An arginine in one strand of this target is the most distinctive feature of the site: a long, positively charged side chain in a surface that also offers an aspartate, a histidine and several greasy residues. A binder can answer it with negative charge or hydrogen bonds, but should be wary of placing another positive charge beside it. The target is a toxin from Cellulomonadaceae, and the binder is a nanobody, a single antibody domain that makes contact mostly through three loops, CDR1, CDR2 and CDR3. The structures and the verdicts below are a model's computed opinion of the interface; nothing was measured in a laboratory.

Target sequence: MNIRWTGGADKHGVSREDAVNAMLRHQFRISPFGSSRVPGRAAPDLFIGPGLDGRLLEVMAEVADGRLVVFHVMDARPKILEAARRAQ

Starting nanobody: QVQLVESGGALVQPGGSLRLSCAASGFIDKDSFLRWYRQAPGKEREWVAGMIASSSFTSYEDSVKGRFTISRDDARNTVYLQMNSLKPEDTAVYYCNVGDKGSYWGQGTQVTVSS

Co-folded model of the target and the binder:
Amino acid sequence: MNIRWTGGADKHGVSREDAVNAMLRHQFRISPFGSSRVPGRAAPDLFIGPGLDGRLLEVMAEVADGRLVVFHVMDARPKILEAARRAQ
Amino acid sequence: QVQLVESGGALVQPGGSLRLSCAASGFIDKDSFLRWYRQAPGKEREWVAGMIASSSFTSYEDSVKGRFTISRDDARNTVYLQMNSLKPEDTAVYYCNVGDKGSYWGQGTQVTVSS
């Protein structure tokens, strides 16, 4: 597995398998989403997509140089989903 | 900018196999999400399979698991969908998709499974 999981990625009780499914099946990918979290690192991307049971998830990850570092996963919040739709 | 051209769609009998190809022109970022979708007549386009270009990480829609395999050949800049044990319900236009910062689609290739 070439995906790293850091920060609070696990704290909302969403499985890593759900998060990966949401990224692979994403309905929206917003790049960049916000500012870089660490000096010298790329700003993160937002993925909005379904988990294994079909519910929408928001996944935030740094995607650069063949690295995928997931630091946030939870059920998609309405405010974030609206932001993704507007950015489209 | 990526342009995608699918090929390999054909008429086959149930139980048959096909390999679809998606030739990409232009750079596919190793962080790209490579995907196949399909659309049957009168239905919405549905996701079939996906992979991360830089990894062996793959996922499949439940009805195709164990029958379909997504893969890529980096040297040929091509994405494949191997379809085995084909069923009439697999009849659709199949689309290749690259989901990176933009979303790029091919024009589609027709697969028909009929006795």

Binder residues are counted straight along the chain shown, not by an antibody numbering scheme. The distinctive arginine is the toxin's Arg29. In the starting model, the backbone of the binder's Gly99 hydrogen-bonded to it, and the binder's Phe33 lay against it and against the toxin's Met23, Leu24, His26 and Phe47. The binder's Arg35 hydrogen-bonded to the backbone of the toxin's Leu24 and His26. Asp31 did the same with the backbone of the toxin's Asp65 and Gly66, while Phe57 covered the toxin's Ile3. In what follows, the parent is the best design so far, and each step is compared with it.

The first step made two edits, Asp31Gly in CDR1 and Asp100Arg in CDR3. Toward the toxin, the variant was predicted to be a much weaker binder. Asp31 had used its side chain to hold the toxin's Asp65 and Gly66, and glycine has no side chain with which to do so. Asp100 had made only slight contact with the toxin's Arg29. The model gave no reliable placement for the new residues, so the contacts cannot say which edit did the harm. The parent stayed as it was.

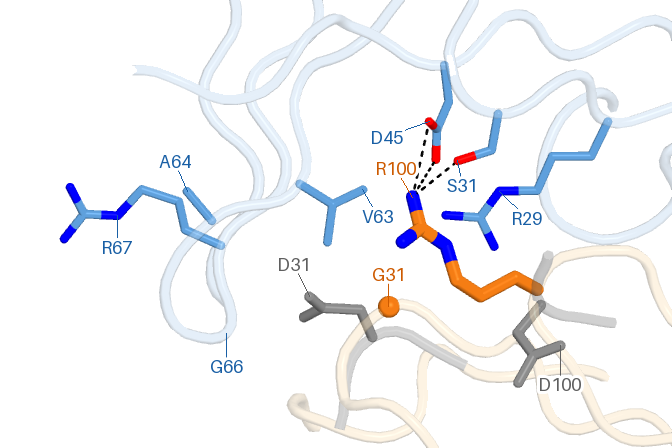
Asp31Gly and Asp100Arg near the toxin's Arg29, Asp45 and Gly66, with the old side chains gray, the new ones orange and the toxin's residues blue. Only one of the repeated predictions is pictured each time, with dashes for its possible hydrogen bonds; the discussion ignores those that don't recur across predictions.

The second step combined Phe57Ala in CDR2 with Asp100Arg. Predicted binding of the toxin improved, and both edits were carried forward. Phe57 had rested on the toxin's Ile3; the small Ala57 touched Val20 instead, while the binder's Ile52 took up contact with Ile3. Arg100 sat uncomfortably near the like-charged Arg29, but formed a salt bridge with the toxin's Asp45 and lay against Phe47. That pairing of opposite charges may have helped, though nothing here separates it from the change at position 57.

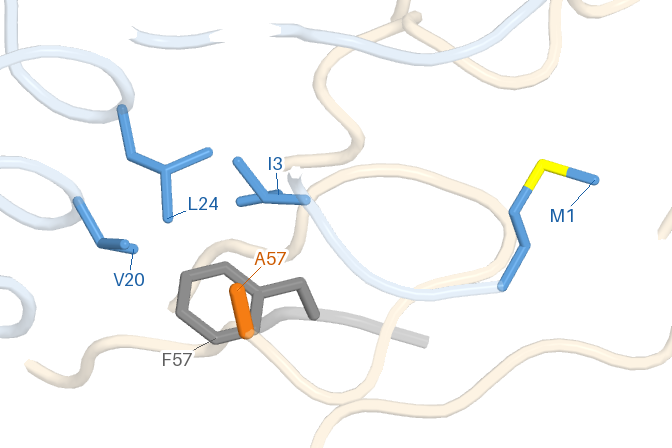
Phe57Ala beside the toxin's Ile3, Val20 and Leu24.

The third step brought Lys30Ser in CDR1 and Ile52Phe in CDR2. The variant's modelled grip on the toxin neither tightened nor loosened to any clear degree, so the parent was kept. Ser30 gained a hydrogen bond to the backbone of the toxin's Gly66, which Lys30 had only grazed. Phe52 gave up Ile3 but kept Leu68 and reached Val63, Gly66 and Arg67. Elsewhere, the binder's Arg35 lost its bond to the backbone of Leu24, and Arg100 lost its salt bridge with Asp45. Gains and losses probably offset each other.

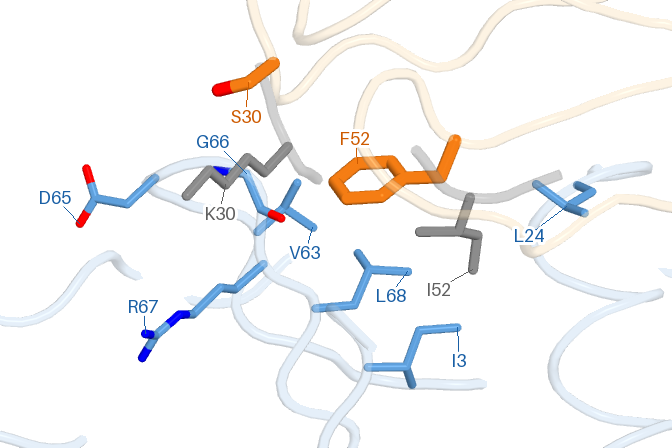
Lys30Ser and Ile52Phe near the toxin's Ile3, Val63, Gly66 and Leu68.

The next step made three edits: Asp31Glu and Arg35Thr in CDR1, and Ser55Met in CDR2. Relative to the parent, they were predicted to make a far poorer binder of the toxin. In the parent, Asp31 lay against the toxin's Val63 and Leu68, Arg35 hydrogen-bonded to the backbone of Leu24, and Ser55 brushed Met1, Asn2 and Ile3. Threonine is shorter than arginine and uncharged, so the loss of Arg35's reach is a plausible cause. With no dependable pose for the variant, that remains a guess, and the parent stood.

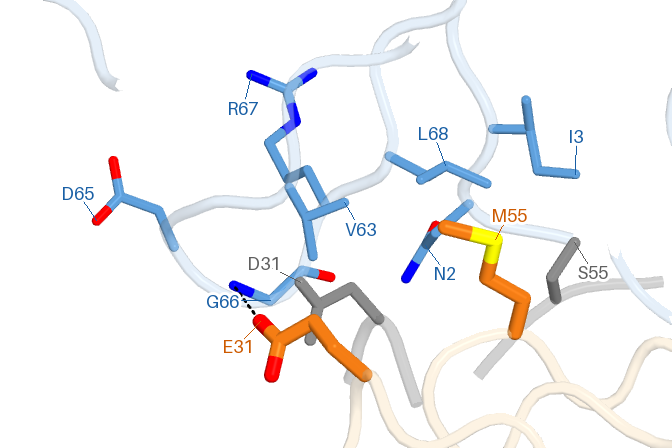
Asp31Glu and Ser55Met near the toxin's Ile3, Val63, Gly66 and Leu68.

Then came Asp31Ile in CDR1 with Ser54Trp and Thr58Ile in CDR2. Toward the toxin, this variant was expected to be a much weaker binder, and it was set aside. The local contacts looked respectable: Ile31 kept Val63 and Leu68 and added Arg67, and the backbone of Trp54 hydrogen-bonded to the toxin's Asn2. Ile58 had only a light touch on Leu24. Farther off, the binder's Ser59 lost contact with the toxin's Asn21, and Arg100 lost its salt bridge with Asp45. Those losses may have contributed, but they do not fully account for so large a drop.

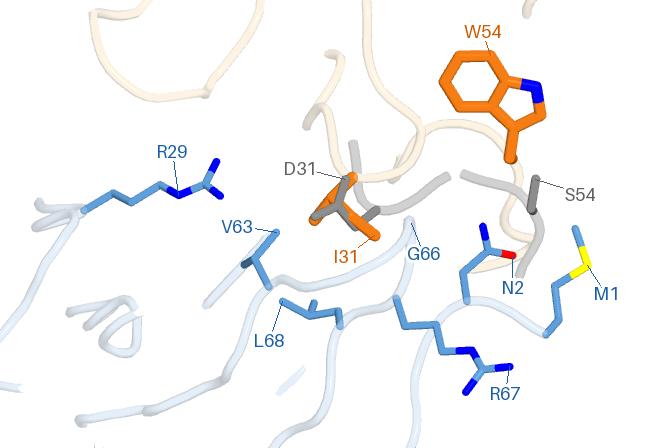
Asp31Ile and Ser54Trp near the toxin's Asn2, Val63, Arg67 and Leu68.

The following step paired Asp31Gly with Phe33Ile, both in CDR1. Predicted binding of the toxin improved, and the two edits joined the parent. Asp31 had touched Val63 and Leu68; at Gly31, the binder's backbone hydrogen-bonded to the toxin's Arg29. Ile33 kept Leu24, His26 and Phe47 and let go only of Met23. Arg35 also gained hydrogen bonds to His26, both to its backbone and to its side chain. This richer polar contact may explain the gain, but the edits came together. Asp31Gly had also appeared in the poor first step, so its value seems to depend on its surroundings.

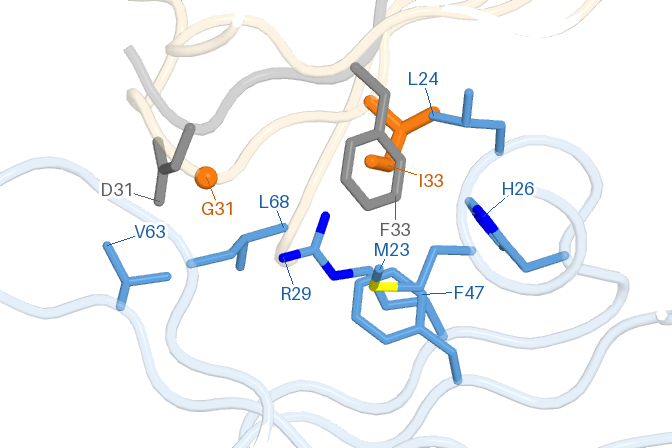
Asp31Gly and Phe33Ile near the toxin's Leu24, His26, Arg29 and Phe47.

The next step made Asp29Pro and Ile33Asp, again in CDR1. The variant's predicted grip on the toxin loosened greatly, and neither edit was kept. Asp29 had merely grazed the toxin's Val63, whereas Ile33 lay against Leu24, His26 and Phe47. Aspartate exchanges that greasy side chain for a negative charge. The model settled on no trustworthy arrangement, so the contacts leave the result unexplained.

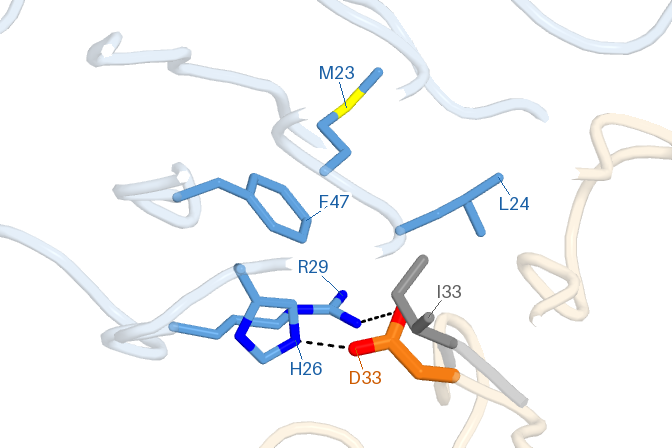
Ile33Asp near the toxin's Leu24, His26, Arg29 and Phe47.

Ser56Thr and Ala57Arg in CDR2 were then tried with Arg100Trp in CDR3. Relative to the parent, the set was predicted to be a far poorer binder of the toxin. Thr56 had no lasting contact, while Arg57 made a salt bridge with the toxin's Glu17 and touched Val20. Trp100 stayed against Arg29 and Val63 but lost Arg100's hydrogen bond to Ser31 and its salt bridge with Asp45. Tryptophan carries no charge to offer Asp45, which may be part of the reason. The parent was unchanged.

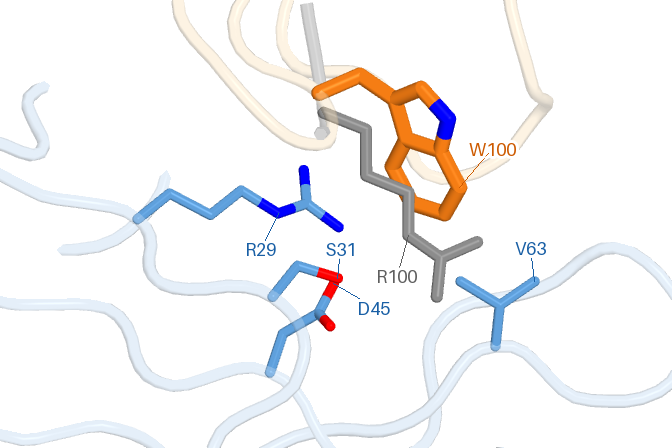
Arg100Trp near the toxin's Arg29, Ser31, Asp45 and Val63.

The next variant carried Ser54Pro and Ser59Asn in CDR2 and Lys101Tyr in CDR3. Toward the toxin, it was modelled as a much weaker binder, and the parent was retained. Ser54 had hydrogen-bonded to the backbone of Gly66; Pro54 only touched Arg67. Asn59 kept the bond to the toxin's Asn21 but lost Leu24, and Tyr101 gained a hydrogen bond to the backbone of Ser31. Meanwhile, Arg35 lost its bond to the backbone of His26. Proline lacks serine's hydroxyl, so the lost contact with Gly66 may have mattered, though three edits are tangled here.

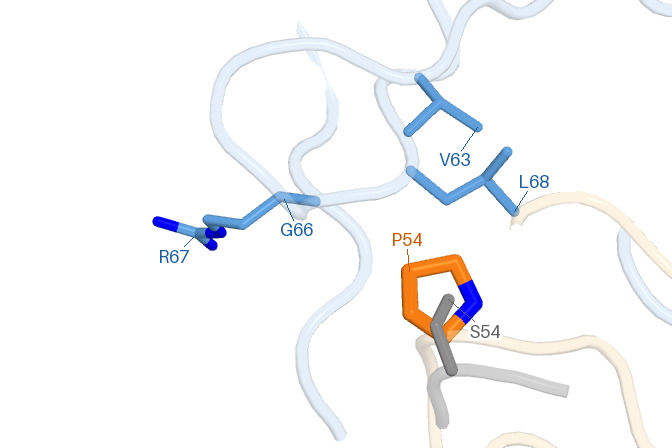
Ser54Pro near the toxin's Val63, Gly66 and Arg67.

Two CDR1 edits followed, Ser32Asp and Arg35Lys. Predicted binding of the toxin deteriorated sharply, and both were dropped. Asp32 did find a salt bridge with the toxin's Arg29, where Ser32 had made only faint contact. Lys35, however, lost every hydrogen bond that Arg35 had made to His26, and the binder's Trp47 let go of Leu24. Lysine keeps the positive charge, so charge alone is probably not what makes arginine useful at position 35.

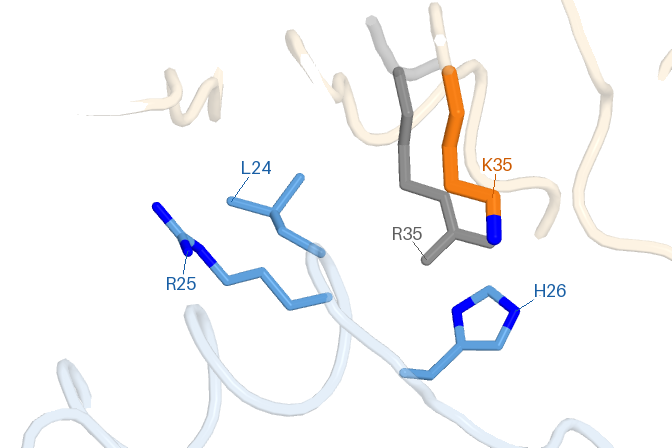
Arg35Lys near the toxin's Leu24, Arg25 and His26.

The next step joined Arg35Ile in CDR1 to Ser54Arg in CDR2. The variant's grip on the toxin was predicted to loosen greatly, so the parent stayed. Ile35 only skimmed Leu24 and His26, without the hydrogen bonds of Arg35. Arg54 turned to Asn2, touching it and bonding to it through the binder's backbone, but gave up the side-chain bond to the backbone of Gly66. Gly31 also lost its bond to Arg29. Isoleucine cannot form side-chain hydrogen bonds, a likely part of the loss.

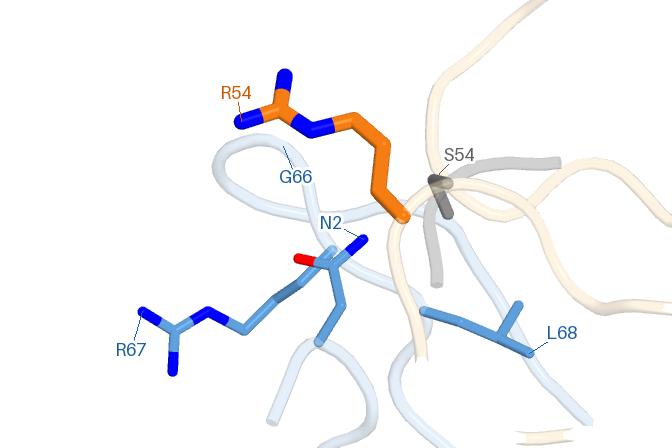
Ser54Arg near the toxin's Asn2, Gly66 and Arg67.

Gly50Ile and Thr58Ser, both in CDR2, came next. Relative to the parent, they were predicted to make a far poorer binder of the toxin. Gly50 and Thr58 each made only light contact with the toxin's Leu24, so little was there to lose. Isoleucine is much bulkier than glycine and may not fit, but no reliable pose was found to confirm it. Neither edit was kept.

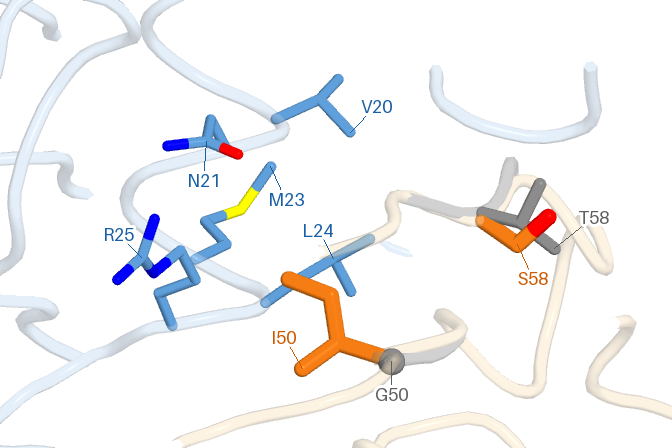
Gly50Ile and Thr58Ser near the toxin's Asn21, Met23 and Leu24, with the variant laid onto the earlier design's pose.

Another CDR2 step made Gly50Pro, Ile52Leu and Ser55Pro. Toward the toxin, the variant was predicted to be a much weaker binder, and the parent was kept. Ile52 had covered Ile3, Leu24 and Leu68, and leucine is similarly greasy, so that exchange looks mild on paper. Proline at position 50 again adds bulk where glycine had been, a possible cause. The model offered no firm placement, and the three edits cannot be told apart.

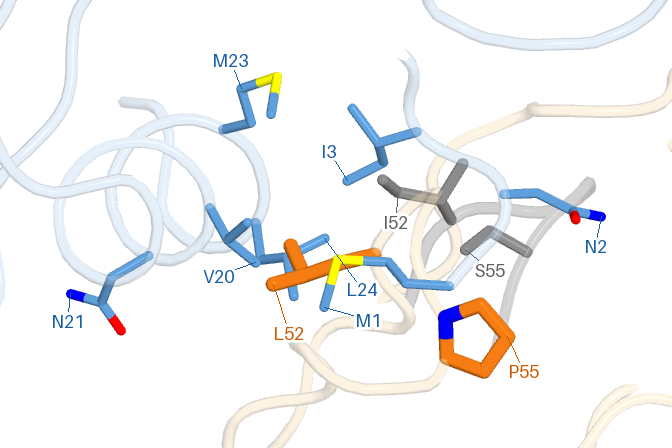
Ile52Leu and Ser55Pro near the toxin's Met1, Ile3 and Leu24, with the variant laid onto the earlier design's pose.

The next pair was Arg35Ser in CDR1 and Ala57Ile in CDR2. Predicted binding of the toxin deteriorated sharply, and the parent did not change. Ile57 gained contact with the toxin's Ile3, but Ser35 barely met Leu24 and His26 and made none of Arg35's hydrogen bonds. Gly31 lost its bond to Arg29, and Ser54 its bond to the backbone of Gly66. Serine is polar but short, so it probably cannot reach as arginine does.

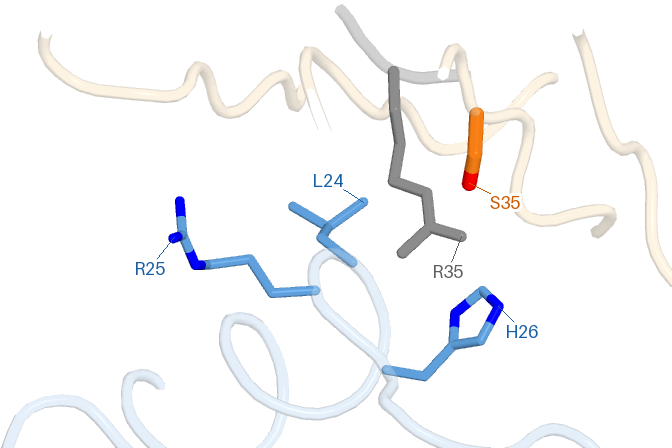
Arg35Ser near the toxin's Leu24, Arg25 and His26.

Lys30Pro and Ser32Asn in CDR1 were then combined with Gly99Asp in CDR3. The variant's modelled grip on the toxin loosened plainly, though less drastically than in many earlier steps, and the edits were not kept. Pro30 held Gly66 and added Val63, Asn32 made the same faint contact with Arg29 as Ser32, and Asp99 hydrogen-bonded to His26. Against these gains, Ser54 lost its bond to the backbone of Gly66 and Arg100 lost Val63. The contacts do not clearly explain the verdict.

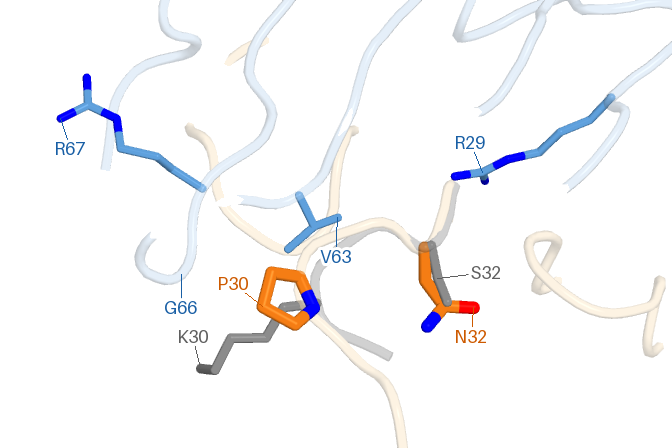
Lys30Pro and Ser32Asn near the toxin's Arg29, Val63 and Gly66.

The next step returned to Asp29Pro and Ile33Asp, now with Ile52Phe added. Relative to the parent, the trio was predicted to be a better binder of the toxin, and all three edits were carried forward. Asp33 gave up Leu24 and Phe47 but formed a salt bridge with Arg29 and a hydrogen bond to His26. Phe52 kept Ile3, Leu24 and Leu68 and added Met23 and Phe47. The first two edits had failed on this same parent without Phe52, so Ile52Phe made the difference in this setting. A likely reason is that the larger aromatic ring covers greasy surface that position 33 gave up.

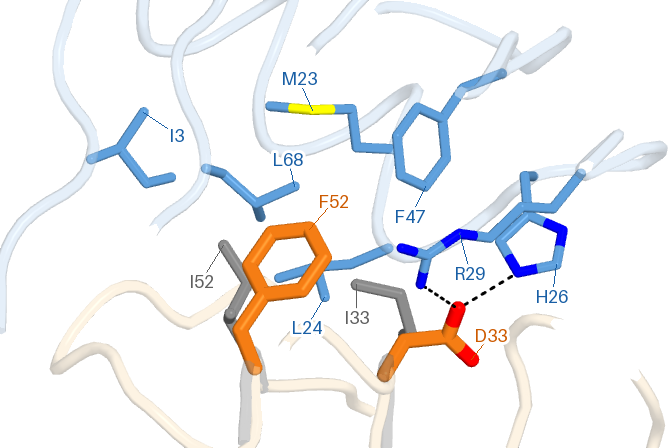
Ile33Asp and Ile52Phe near the toxin's Met23, Leu24, Arg29 and Phe47.

Met51Phe and Thr58Trp in CDR2 were next tried with Lys101Trp in CDR3. Toward the toxin, this variant was expected to be a much weaker binder, and the parent stood. Met51 and Thr58 had made only slight contact, but Lys101 had hydrogen-bonded to the toxin's Ser31. All three replacements are large and aromatic, and crowding is possible. Without a dependable pose, the contacts cannot test that idea.

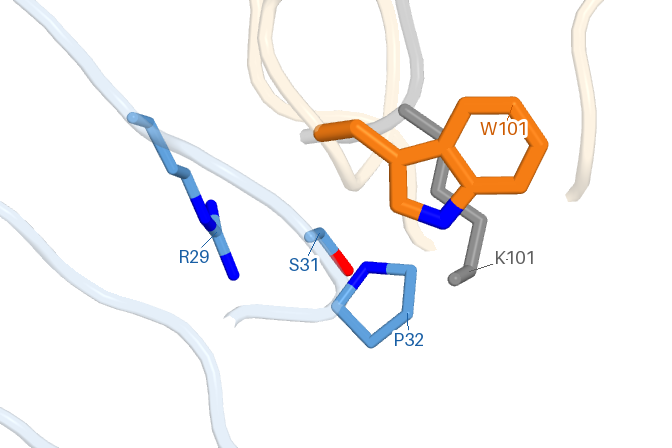
Lys101Trp near the toxin's Arg29, Ser31 and Pro32.

The following step made Lys30Ser and Asp33Phe in CDR1 and Lys101Tyr in CDR3. Predicted binding of the toxin deteriorated sharply, and nothing was carried forward. Asp33 had held Arg29 by a salt bridge and His26 by a hydrogen bond. Phenylalanine has no charge to set against Arg29, a plausible part of the loss, although the pose was again unsettled and the other edits may share the blame.

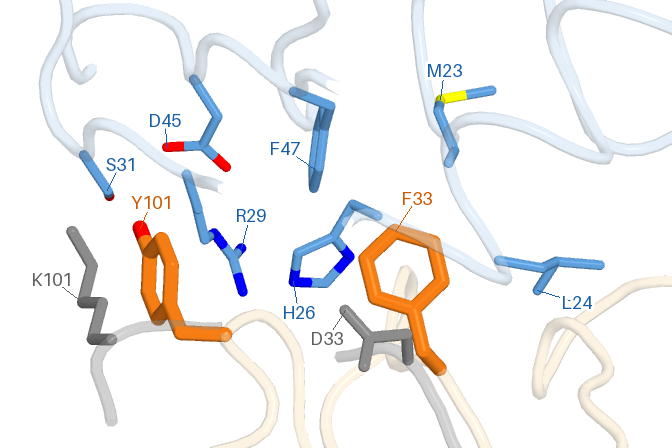
Asp33Phe and Lys101Tyr near the toxin's His26, Arg29 and Ser31.

The last step paired Ser32Arg in CDR1 with Ser55Asp in CDR2. The variant's predicted grip on the toxin loosened greatly, and the parent was kept. Ser32 had lightly touched Arg29, and Ser55 had done the same with Met1, Asn2 and Ile3. Arginine at position 32 would bring positive charge toward Arg29, so repulsion is a reasonable suspicion, but no reliable pose supports it.

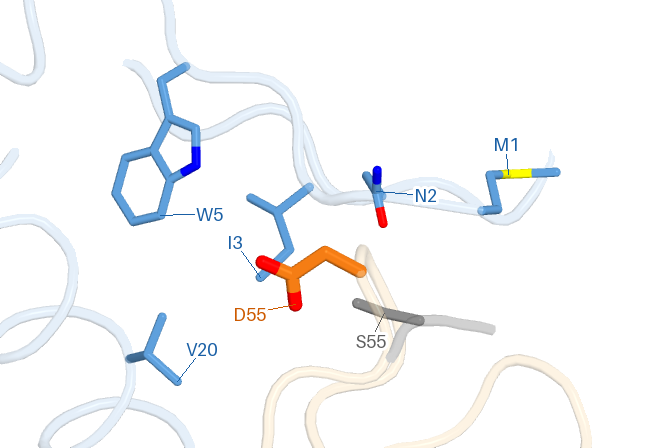
Ser55Asp near the toxin's Met1, Asn2 and Ile3, with the variant laid onto the earlier design's pose.

The best design overall is therefore the parent that emerged from the step adding Phe52. It differs from the start by Asp29Pro, Asp31Gly, Phe33Asp, Ile52Phe, Phe57Ala and Asp100Arg, and is predicted to bind far better than the starting nanobody.

Final nanobody: QVQLVESGGALVQPGGSLRLSCAASGFIPKGSDLRWYRQAPGKEREWVAGMFASSSATSYEDSVKGRFTISRDDARNTVYLQMNSLKPEDTAVYYCNVGRKGSYWGQGTQVTVSS

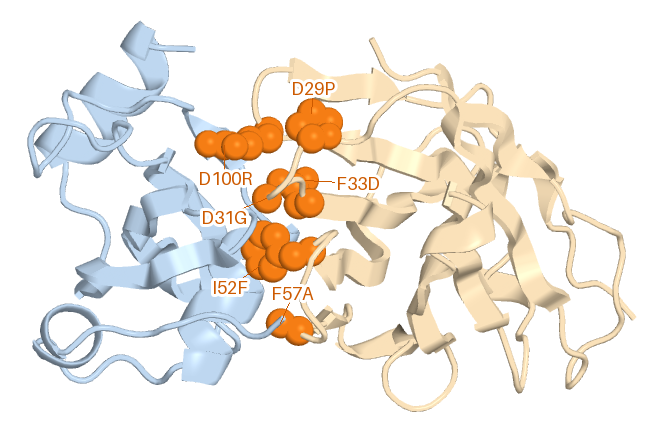
The whole final complex, with the toxin pale blue, the nanobody pale orange and the side chains that differ from the start shown as orange spheres.

What this toxin wants, as far as the predictions go, is a greasy center ringed by well-placed polar contacts. At position 52 they favor a large aromatic side chain over the toxin's Ile3, Met23, Leu24, Phe47 and Leu68, and with it in place an aspartate at position 33 can serve Arg29 and His26. Without Phe52, that aspartate fared badly alongside Asp29Pro.

Position 35 looks best left as arginine: threonine, lysine, isoleucine and serine all appeared in much weaker variants, though always with other edits. At position 100, arginine suits the toxin's Asp45 despite the nearby Arg29, and tryptophan came with a large loss. Glycine at position 31 lets the backbone reach Arg29, but it helped in only one of its two pairings.

The predictions also favor keeping serine at position 54, where its side chain can bond to the backbone of Gly66, and lysine at position 101, which can bond to Ser31. Position 50 seems to need glycine, position 55 a small serine, and position 57 a small alanine. Serine at position 30 was tolerated once, but proline there came with a loss. The things to avoid are bulk at position 50, a shorter or greasy side chain at position 35, and new positive charge at position 32. Because nearly all these edits were tested in groups, each of these cautions is a lean, not a rule.